The surface this antibody covers runs across two helical stretches and the neighbouring loops of a bacterial polymerase beta nucleotidyltransferase domain-containing protein. The binder is an Fv, made of heavy and light variable domains. All structures and outcomes described here are computed predictions, and none comes from an experiment.

Target sequence: MIKATPEQLKIISAILAVHVPGVEARVFGSRITGTPKDYSDLDLALVGAAKLDTAVIGNLREAFEESDIPFRVDIIDWHSISKEFQKIILKKYEVLTP

Starting design: VH: QVQLVQSGAEVKKPGSSVKVSCKASGGTLVPLINHWVRQAPGQGLEYLGYILLNYDFINYNEKFKGRVTITADKSTSTAYMELSSLRSEDTAVYYCARTVISPEGPDQQYWGQGTMVTVSS VL: DVVMTQSPLSLPVTLGQPASISCRSSQSVLSSYGENMLYWFQQRPGQSPRRLIYKASKRASGVPDRFSGSGSGTDFTLKISRVEAEDVGVYYCMQKLHKPYTFGQGTKLEIK

The two are predicted to dock like this:
């Protein structure tokens, strides 16, 4: 279960749908496994068909920063991380659904 | 250029209601949230509530609960605010403000031109 | 409701001089995630408000760098390093942590 309010999840999903349409977003880390600690980020792994353009990732990060979301949203590109890290995420994640 | 165009000024009697519209025009916009704010003559800003466009998630300032209704029409990119049981204290300029998602950068915020609502007998 | 108190309410300033506006909230607007949900708006005479600063210290797009915001928790400041004629208007702080969202009462900046 993703540890964010329904309102926050709707805002995040709306931003993702515009910036990375059709890309699956996997939530992992503390927002999945337990109570978020103070200053906990929301960790998203973006799973496109291939590695995402650096400009797209930059624009997406900027959009989350200016949003009214009261926490940071950390973005990683699935195809840019090690196989070992991919395996760790695959053990426990949730797909962010609109 | 993106614009929010609000409906025209209205003069209303106490006890009646008013419905203010706020329509986006220009460009390709993906609306996120529409805020409603009012300003009595010579006074500061007061928050009324918001709607998350496309999700029908609405939050009202408790001060106005029961008198304010916020709605939207996704197909026309128009948000509405209706205030009922009008009193003279409701005389104000009513503003909409809208956050839209920009695919090329940070989200953008736009304000309508304001709608003067005068409540007098 | 969280009360936002601005000081001063009237601020006459000489062109080219700095200006400073204080905003104090009755409750902390620092989220449990470390973000100050404090915003600054400018309303020029006869115009709609516009956002200057989001999350206490970040300038909105198109806002000149002579505007800066600072502060955390309950005490915040908007500074204009060199006031220009176009800066005349009313400045509002607003919090977006506690519902309902609330504004300060406004600070009217005038050229003296």
């Amino acid at each position: 279960m993703i540890k964010a309010t329904p309102e926050q999840l709707k805002i995040i999903s709306a931003i993702l749908a515009v910036h990375v349409p059709g890309v699956e977003a996997r939530v992992f880390g503390s927002r999945i496994t337990g109570t978020p600690k103070d200053y906990s980020d929301l960790d998203l792994a973006l799973v496109g068909a291939a590695k995402l353009d650096t400009a797209v990732i930059g624009n997406l990060r900027e959009a989350f920063e200016e949003s009214d979301i009261p926490f940071r949203v950390d973005i990683i590109d699935w195809h840019s991380i090690s196989k070992e890290f991919q395996k760790i995420i695959l053990k426990k994640y949730e797909v962010l659904t609109p | 250029q993106v614009q929010l165009v609000q409906s025209g000024a209205e003069v209303k009697k106490p006890g009646s209601s008013v419905k203010v519209s706020c329509k986006a025009s220009g460009g390709t916009l993906v609306p996120l949230i529409n805020h409603w704010v009012r300003q009595a003559p010579g006074q500061g800003l007061e928050y009324l509530g918001y709607i998350l466009l496309n999700y029908d998630f609405i939050n009202y300032n408790e001060k106005f609960k029961g008198r304010v209704t916020i709605t939207a029409d996704k197909s026309t990119s128009t948000a509405y605010m209706e205030l009922s049981s009008l009193r003279s204290e409701d005389t104000a300029v009513y503003y909409c403000a809208r956050t839209v998602i920009s695919p090329e950068g940070p989200d953008q915020q736009y304000w309508g031109q304001g709608t003067m609502v005068t409540v007098s007998s | 409701d969280v009360v936002m108190t601005q000081s001063p309410l009237s601020l006459p300033v000489t062109l080219g001089q700095p200006a400073s506006i204080s905003c104090r909230s009755s409750q902390s607007v620092l989220s449990s995630y470390g973000e100050n949900m404090l915003y600054w708006f400018q309303q020029r005479p006869g115009q709609s408000p516009r956002r200057l600063i989001y999350k206490a210290s970040k300038r909105a797009s198109g806002v000149p760098d002579r505007f800066s915001g600072s502060g955390s928790g309950t005490d915040f400041t908007l500074k204009i390093s060199r006031v220009e004629a176009e800066d005349v208007g009313v400045y509002y702080c607003m919090q977006k942590l506690h519902k309902p969202y609330t504004f300060g009462q406004g600070t009217k900046l005038e050229i003296k």

Numbering is sequential along each chain. Binder residues are marked heavy or light, and all others belong to the target. The heavy chain lies mainly along the helix from Glu7 to His19, while the light chain covers the stretch from Glu65 to Phe71. Each variant is made from the running best and compared with it, beginning with the starting design.

The light Y33D swap is predicted to leave binding about the same. In CDR-L1, the tyrosine rests against Arg31, Tyr39, Pro70 and Phe71. Aspartate keeps the Phe71 contact and forms a salt bridge with Arg31, which may offset the lost ring packing. The swap is not carried forward.

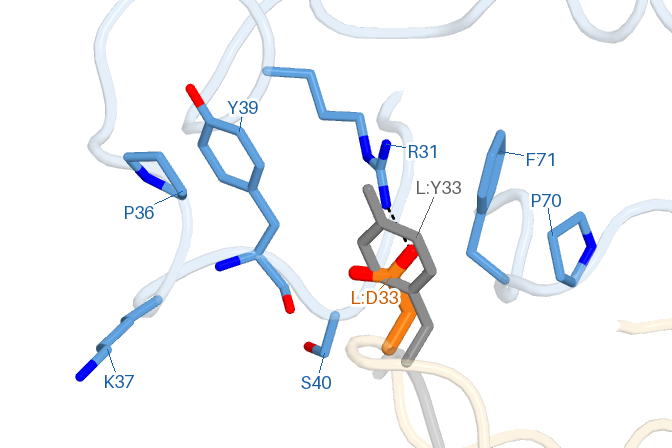
Light Y33D is shown near Arg31, Tyr39, Pro70 and Phe71, with the old side chain gray, the new one orange and target residues blue. Only one of the repeated predictions is pictured each time, with dashes for its possible hydrogen bonds; only those that persist from model to model count as bonds in the text.

Heavy V30L is predicted to weaken binding. This CDR-H1 valine touches Val18, but with leucine the antibody has no reliable placement on the target. Both side chains are nonpolar, so shape may matter, though no contact establishes the cause.

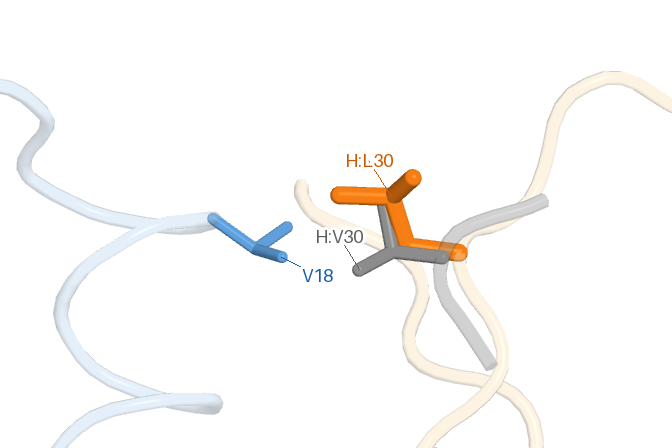
Heavy V30L is shown beside Val18.

Combining heavy L32D, light Y33M and light Y39N brings a predicted loss. Beforehand, heavy Leu32 lies against Ile11, light Tyr33 covers loop residues including Pro70, and light Tyr39 hydrogen-bonds to Asp68. The variant's pose is uncertain. A charge beside Ile11 or a shorter reach toward Asp68 could be costly, but the effects cannot be separated.

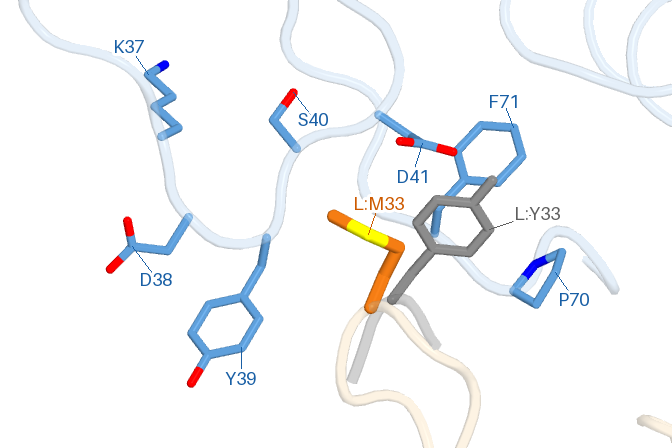
Light Y33M appears with target residues including Tyr39, Pro70 and Phe71.

Together, heavy Y55K, heavy P106T and light M37F are predicted to impair binding severely. The original tyrosine meets Lys10 and Ala14, the proline meets Glu62 and Glu66, and the methionine meets Asp68 and Pro70. No dependable complex emerges after the swaps, so repulsion between the new lysine and Lys10 is only one possible contributor.

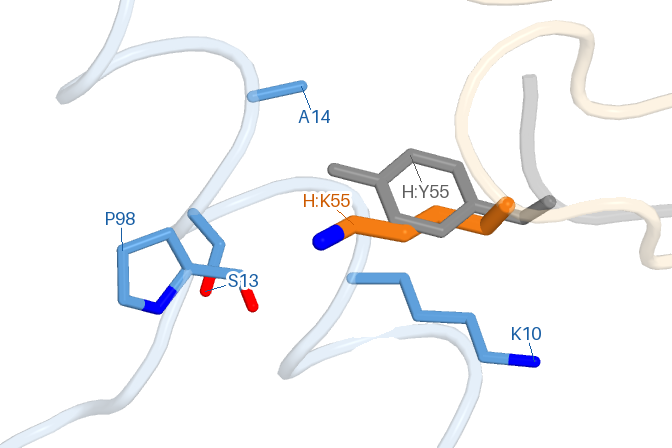
Heavy Y55K is drawn with Lys10, Ser13, Ala14 and Pro98.

The CDR-H3 combination of heavy I101V, P103V and G105N is predicted to be harmless, with little change either way. Heavy Val101 keeps Ile15 and Val18 but loses Ala14, while heavy Val103 keeps Val18 and adds His19. Heavy Gly105 only grazes the target, and asparagine makes no lasting contact. These small changes may balance out, and the starting design remains the running best.

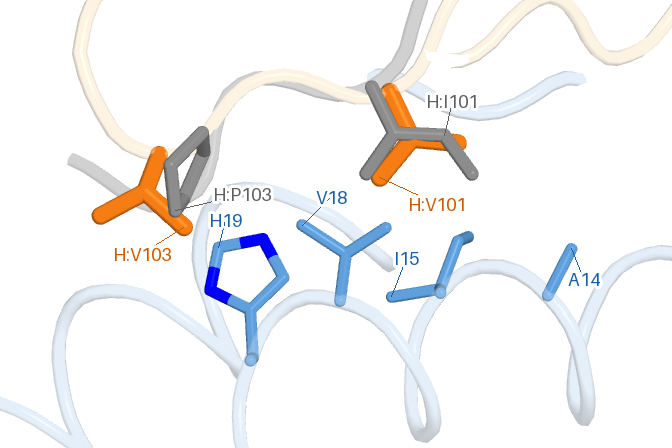
Heavy I101V and P103V are shown with Ala14, Ile15, Val18 and His19.

Heavy D107L is predicted to strengthen binding greatly. The CDR-H3 aspartate hardly engages Ile15, Ala63, Glu66 or Ser67, whereas leucine settles against Ile15, Ala63 and Ser67, bridging the two helical stretches. It probably buries nonpolar surface while removing a negative charge near Glu66. This variant becomes the running best.

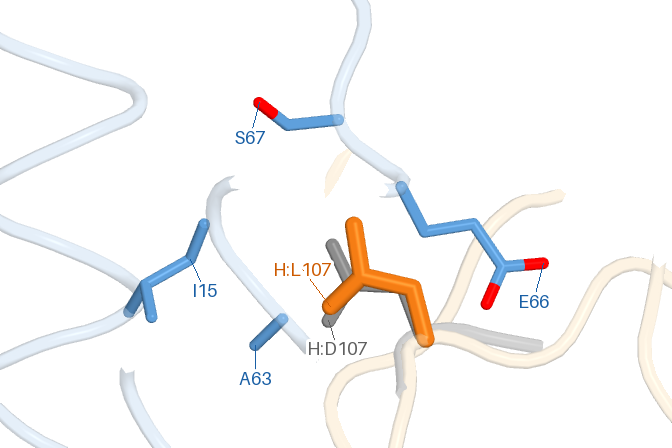
Heavy D107L appears among Ile15, Ala63, Glu66 and Ser67.

At the same position, heavy L107F is predicted to impair binding. Phenylalanine retains leucine's partners and adds packing and a backbone hydrogen bond with Glu66, while light Tyr54 loses contact with Glu65. The bulkier, rigid ring may fit less comfortably despite touching more of the target.

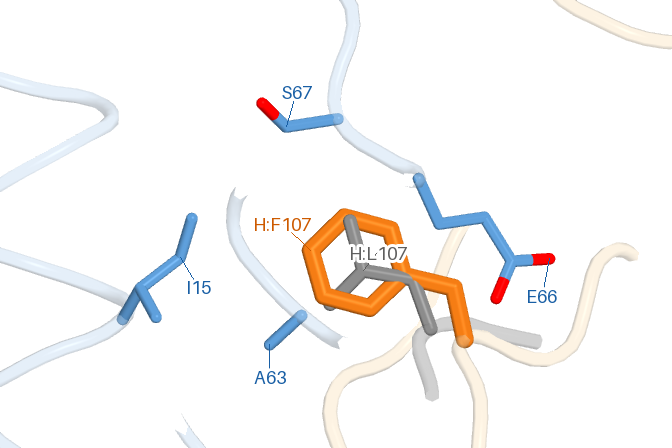
Heavy L107F is drawn with Ile15, Ala63, Glu66 and Ser67.

A predicted loss accompanies heavy I101L. Both isomers contact Ala14, Ile15 and Val18, but after the swap heavy Leu107 gives up Ile15 and touches Glu66. Moving the side-chain branch may disturb how these two CDR-H3 residues share the nonpolar patch.

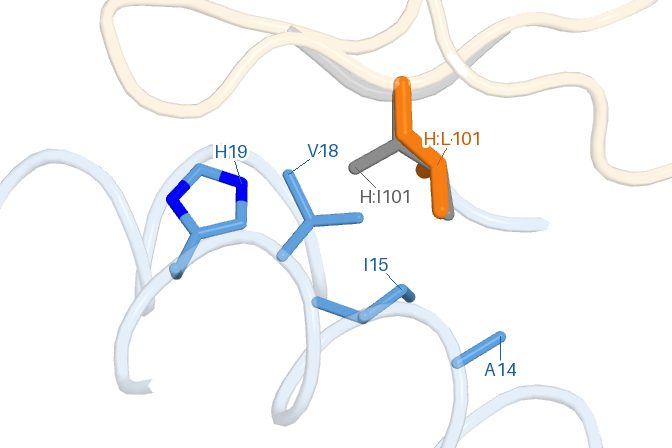
Heavy I101L is shown beside Ala14, Ile15, Val18 and His19.

Light K55Q is predicted to weaken binding. The CDR-L2 lysine hydrogen-bonds to the backbone of Glu65, Ser67 and Ile69, whereas glutamine keeps only the Ile69 bond. Packing also shifts elsewhere, around Glu7 and Glu66. Lysine's ammonium group can serve several carbonyl oxygens at once, which likely suits this helix end better than a neutral amide.

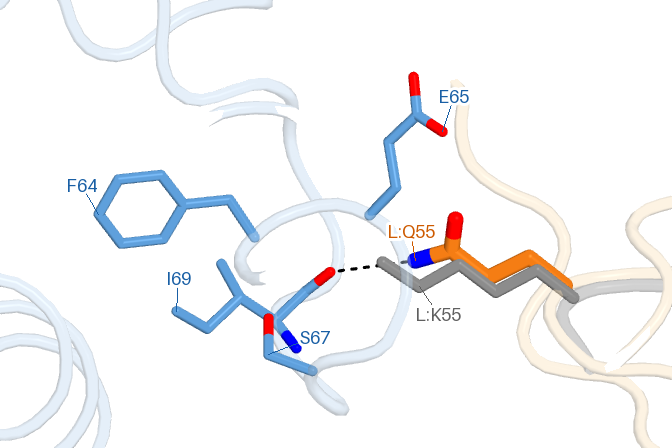
Light K55Q appears with Phe64, Glu65, Ser67 and Ile69.

With heavy L32P, the predicted loss is large. Leucine provides CDR-H1 with a nonpolar contact to Ile11, and the proline variant cannot be placed with confidence. Proline has less reach and restricts the backbone, so it may both remove that contact and distort the loop.

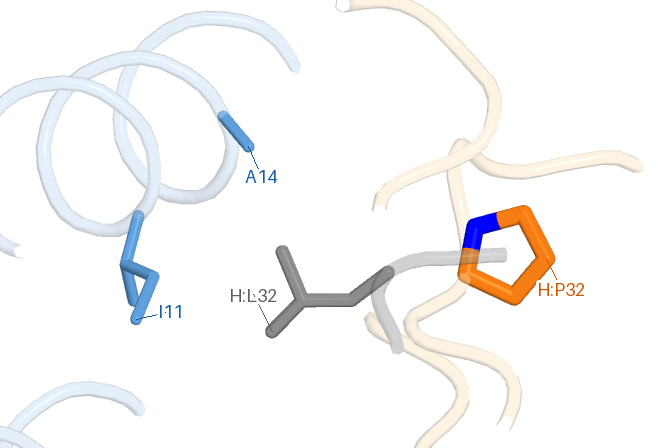
Heavy L32P is drawn near Ile11 and Ala14.

Heavy L107R is predicted to be very harmful. Leucine's fit against Ile15, Ala63 and Ser67 gives way to an uncertain pose. Although Glu62 and Glu66 lie nearby, the site itself appears to prefer a nonpolar occupant, since both aspartate and arginine fare far worse than leucine.

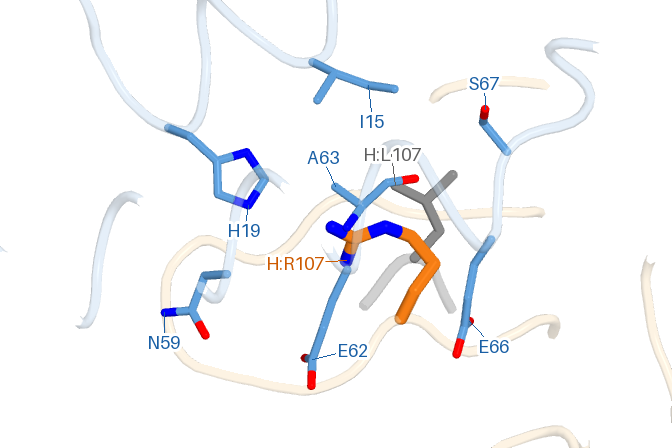
Heavy L107R appears with target residues including Ile15, Glu62, Ala63 and Glu66.

A variant carrying heavy P103R, light E35L and light M37F is predicted to weaken binding sharply. In the running best, heavy Pro103 touches Val18 and makes a backbone hydrogen bond with His19, light Glu35 touches Pro70, and light Met37 spans Asp68 and Pro70. No trustworthy pose shows what replaces these contacts. Light M37F recurs from another large predicted loss, but neither variant isolates it.

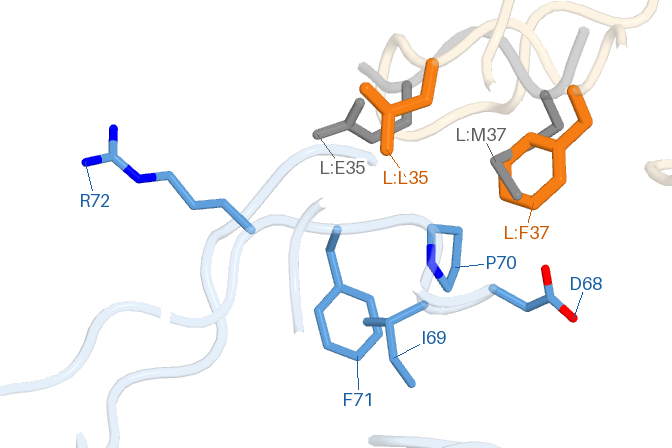
Light M37F and E35L are shown along the loop from Asp68 to Arg72.

Light E35I is predicted to improve binding. Where the CDR-L1 glutamate meets only Pro70, isoleucine reaches Phe71 as well, and heavy Pro106 gains contact with Glu62. A branched hydrocarbon plausibly matches the proline and phenylalanine rings better than a carboxylate does. The swap joins heavy D107L in the running best.

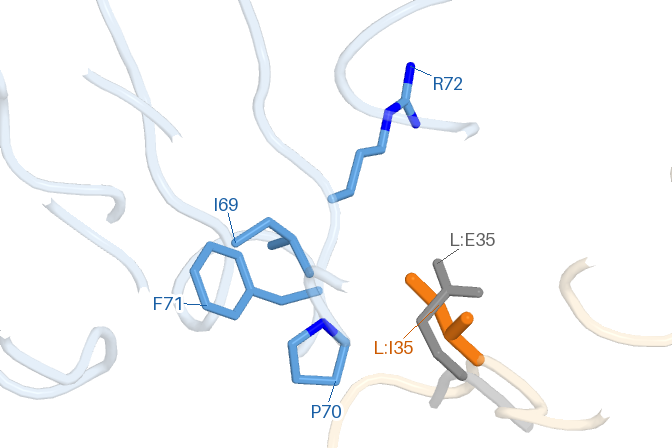
Light E35I is drawn with Ile69, Pro70, Phe71 and Arg72.

Nearby, light M37N gives a large predicted loss. Methionine lies across Asp68 and Pro70, while asparagine merely brushes Pro70. Light Tyr39 also loses its hydrogen bond to Asp68, although heavy Leu52 gains contact with Glu7. The long, flexible methionine may both cover the target loop and support the neighbouring polar bond.

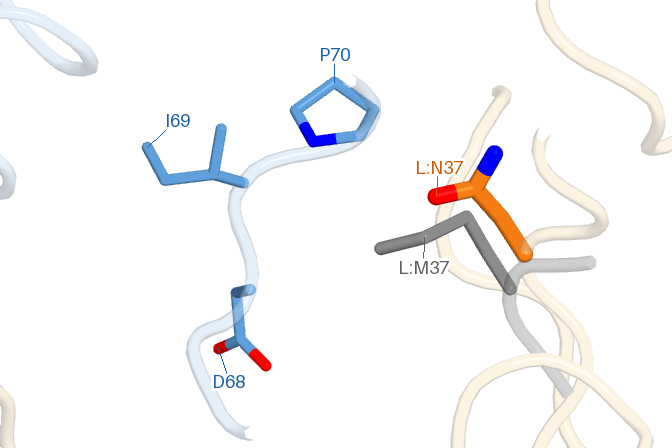
Light M37N appears beside Asp68, Ile69 and Pro70.

Heavy L107W, light S31G and light K55F together are predicted to impair binding greatly. They replace the leucine against Ile15, Ala63 and Ser67, a serine hydrogen-bonded to the Pro70 backbone, and the lysine at the helix end. The resulting arrangement is unresolved. Tryptophan may crowd its site, and glycine and phenylalanine offer no side-chain hydrogen-bond donor, but each swap's share is unknown.

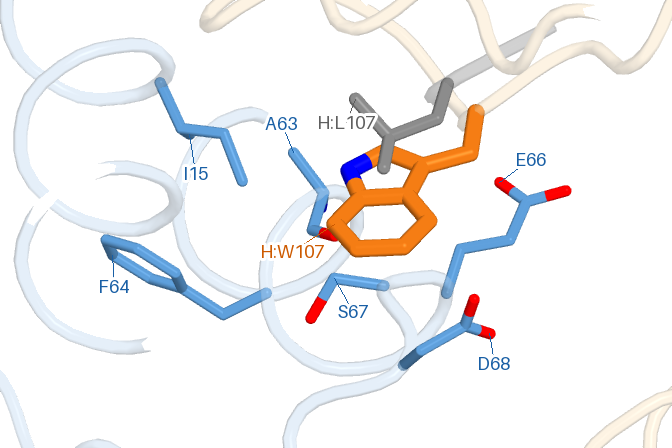
Heavy L107W, laid onto the earlier design's pose, is shown near Ile15, Ala63, Glu66 and Ser67.

Heavy V30N, heavy Y55F and light Y54F together yield a predicted gain. Heavy Asn30 retains the Val18 contact. In CDR-H2, heavy Phe55 loses tyrosine's hydrogen bond to the Lys10 backbone, but stays against Lys10 and Ala14 and adds Pro98. In the framework, light Phe54 keeps Glu66 and adds Glu65. Broader ring packing may help, though no single swap can take the credit. All three are carried forward.

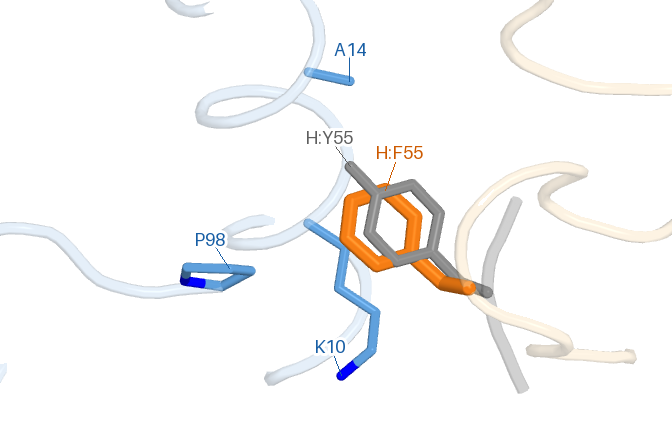
Heavy Y55F is drawn with Lys10, Ala14 and Pro98.

The overall best design carries heavy V30N, Y55F and D107L with light E35I and Y54F. Its interface is modelled with confidence, and it is predicted to bind far better than the starting design.

Final design: VH: QVQLVQSGAEVKKPGSSVKVSCKASGGTLNPLINHWVRQAPGQGLEYLGYILLNFDFINYNEKFKGRVTITADKSTSTAYMELSSLRSEDTAVYYCARTVISPEGPLQQYWGQGTMVTVSS VL: DVVMTQSPLSLPVTLGQPASISCRSSQSVLSSYGINMLYWFQQRPGQSPRRLIFKASKRASGVPDRFSGSGSGTDFTLKISRVEAEDVGVYYCMQKLHKPYTFGQGTKLEIK

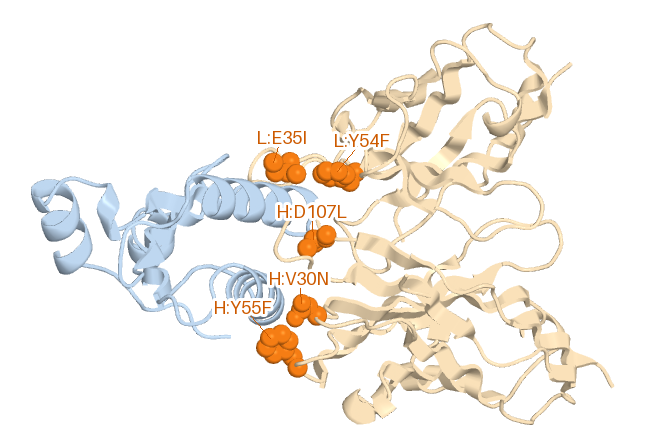
The whole final complex shows the target in pale blue and the binder in pale orange, with side chains that differ from the start as orange spheres.

Against this target, the predictions favor nonpolar side chains of closely matched shape on the helices: leucine at heavy 107 between Ile15 and Ala63, isoleucine at heavy 101 against Ala14, Ile15 and Val18, and leucine at heavy 32 against Ile11. Around Pro70, they favor isoleucine at light 35 and methionine at light 37. Lysine at light 55 is preferred for the exposed backbone at the helix end. The modelled interface also pairs light Arg51, Lys58, Lys96 and Lys99 with the target's Glu66, Glu65, Asp68 and Glu7, respectively, although no variant tests these salt bridges. Phenylalanines at heavy 55 and light 54 are supported only as a set with heavy Asn30, while light 33 accepts either tyrosine or aspartate.

The predictions argue against charge or aromatic bulk at heavy 107, proline at heavy 32, leucine at heavy 30 or 101, and a neutral amide in place of light Met37 or light Lys55.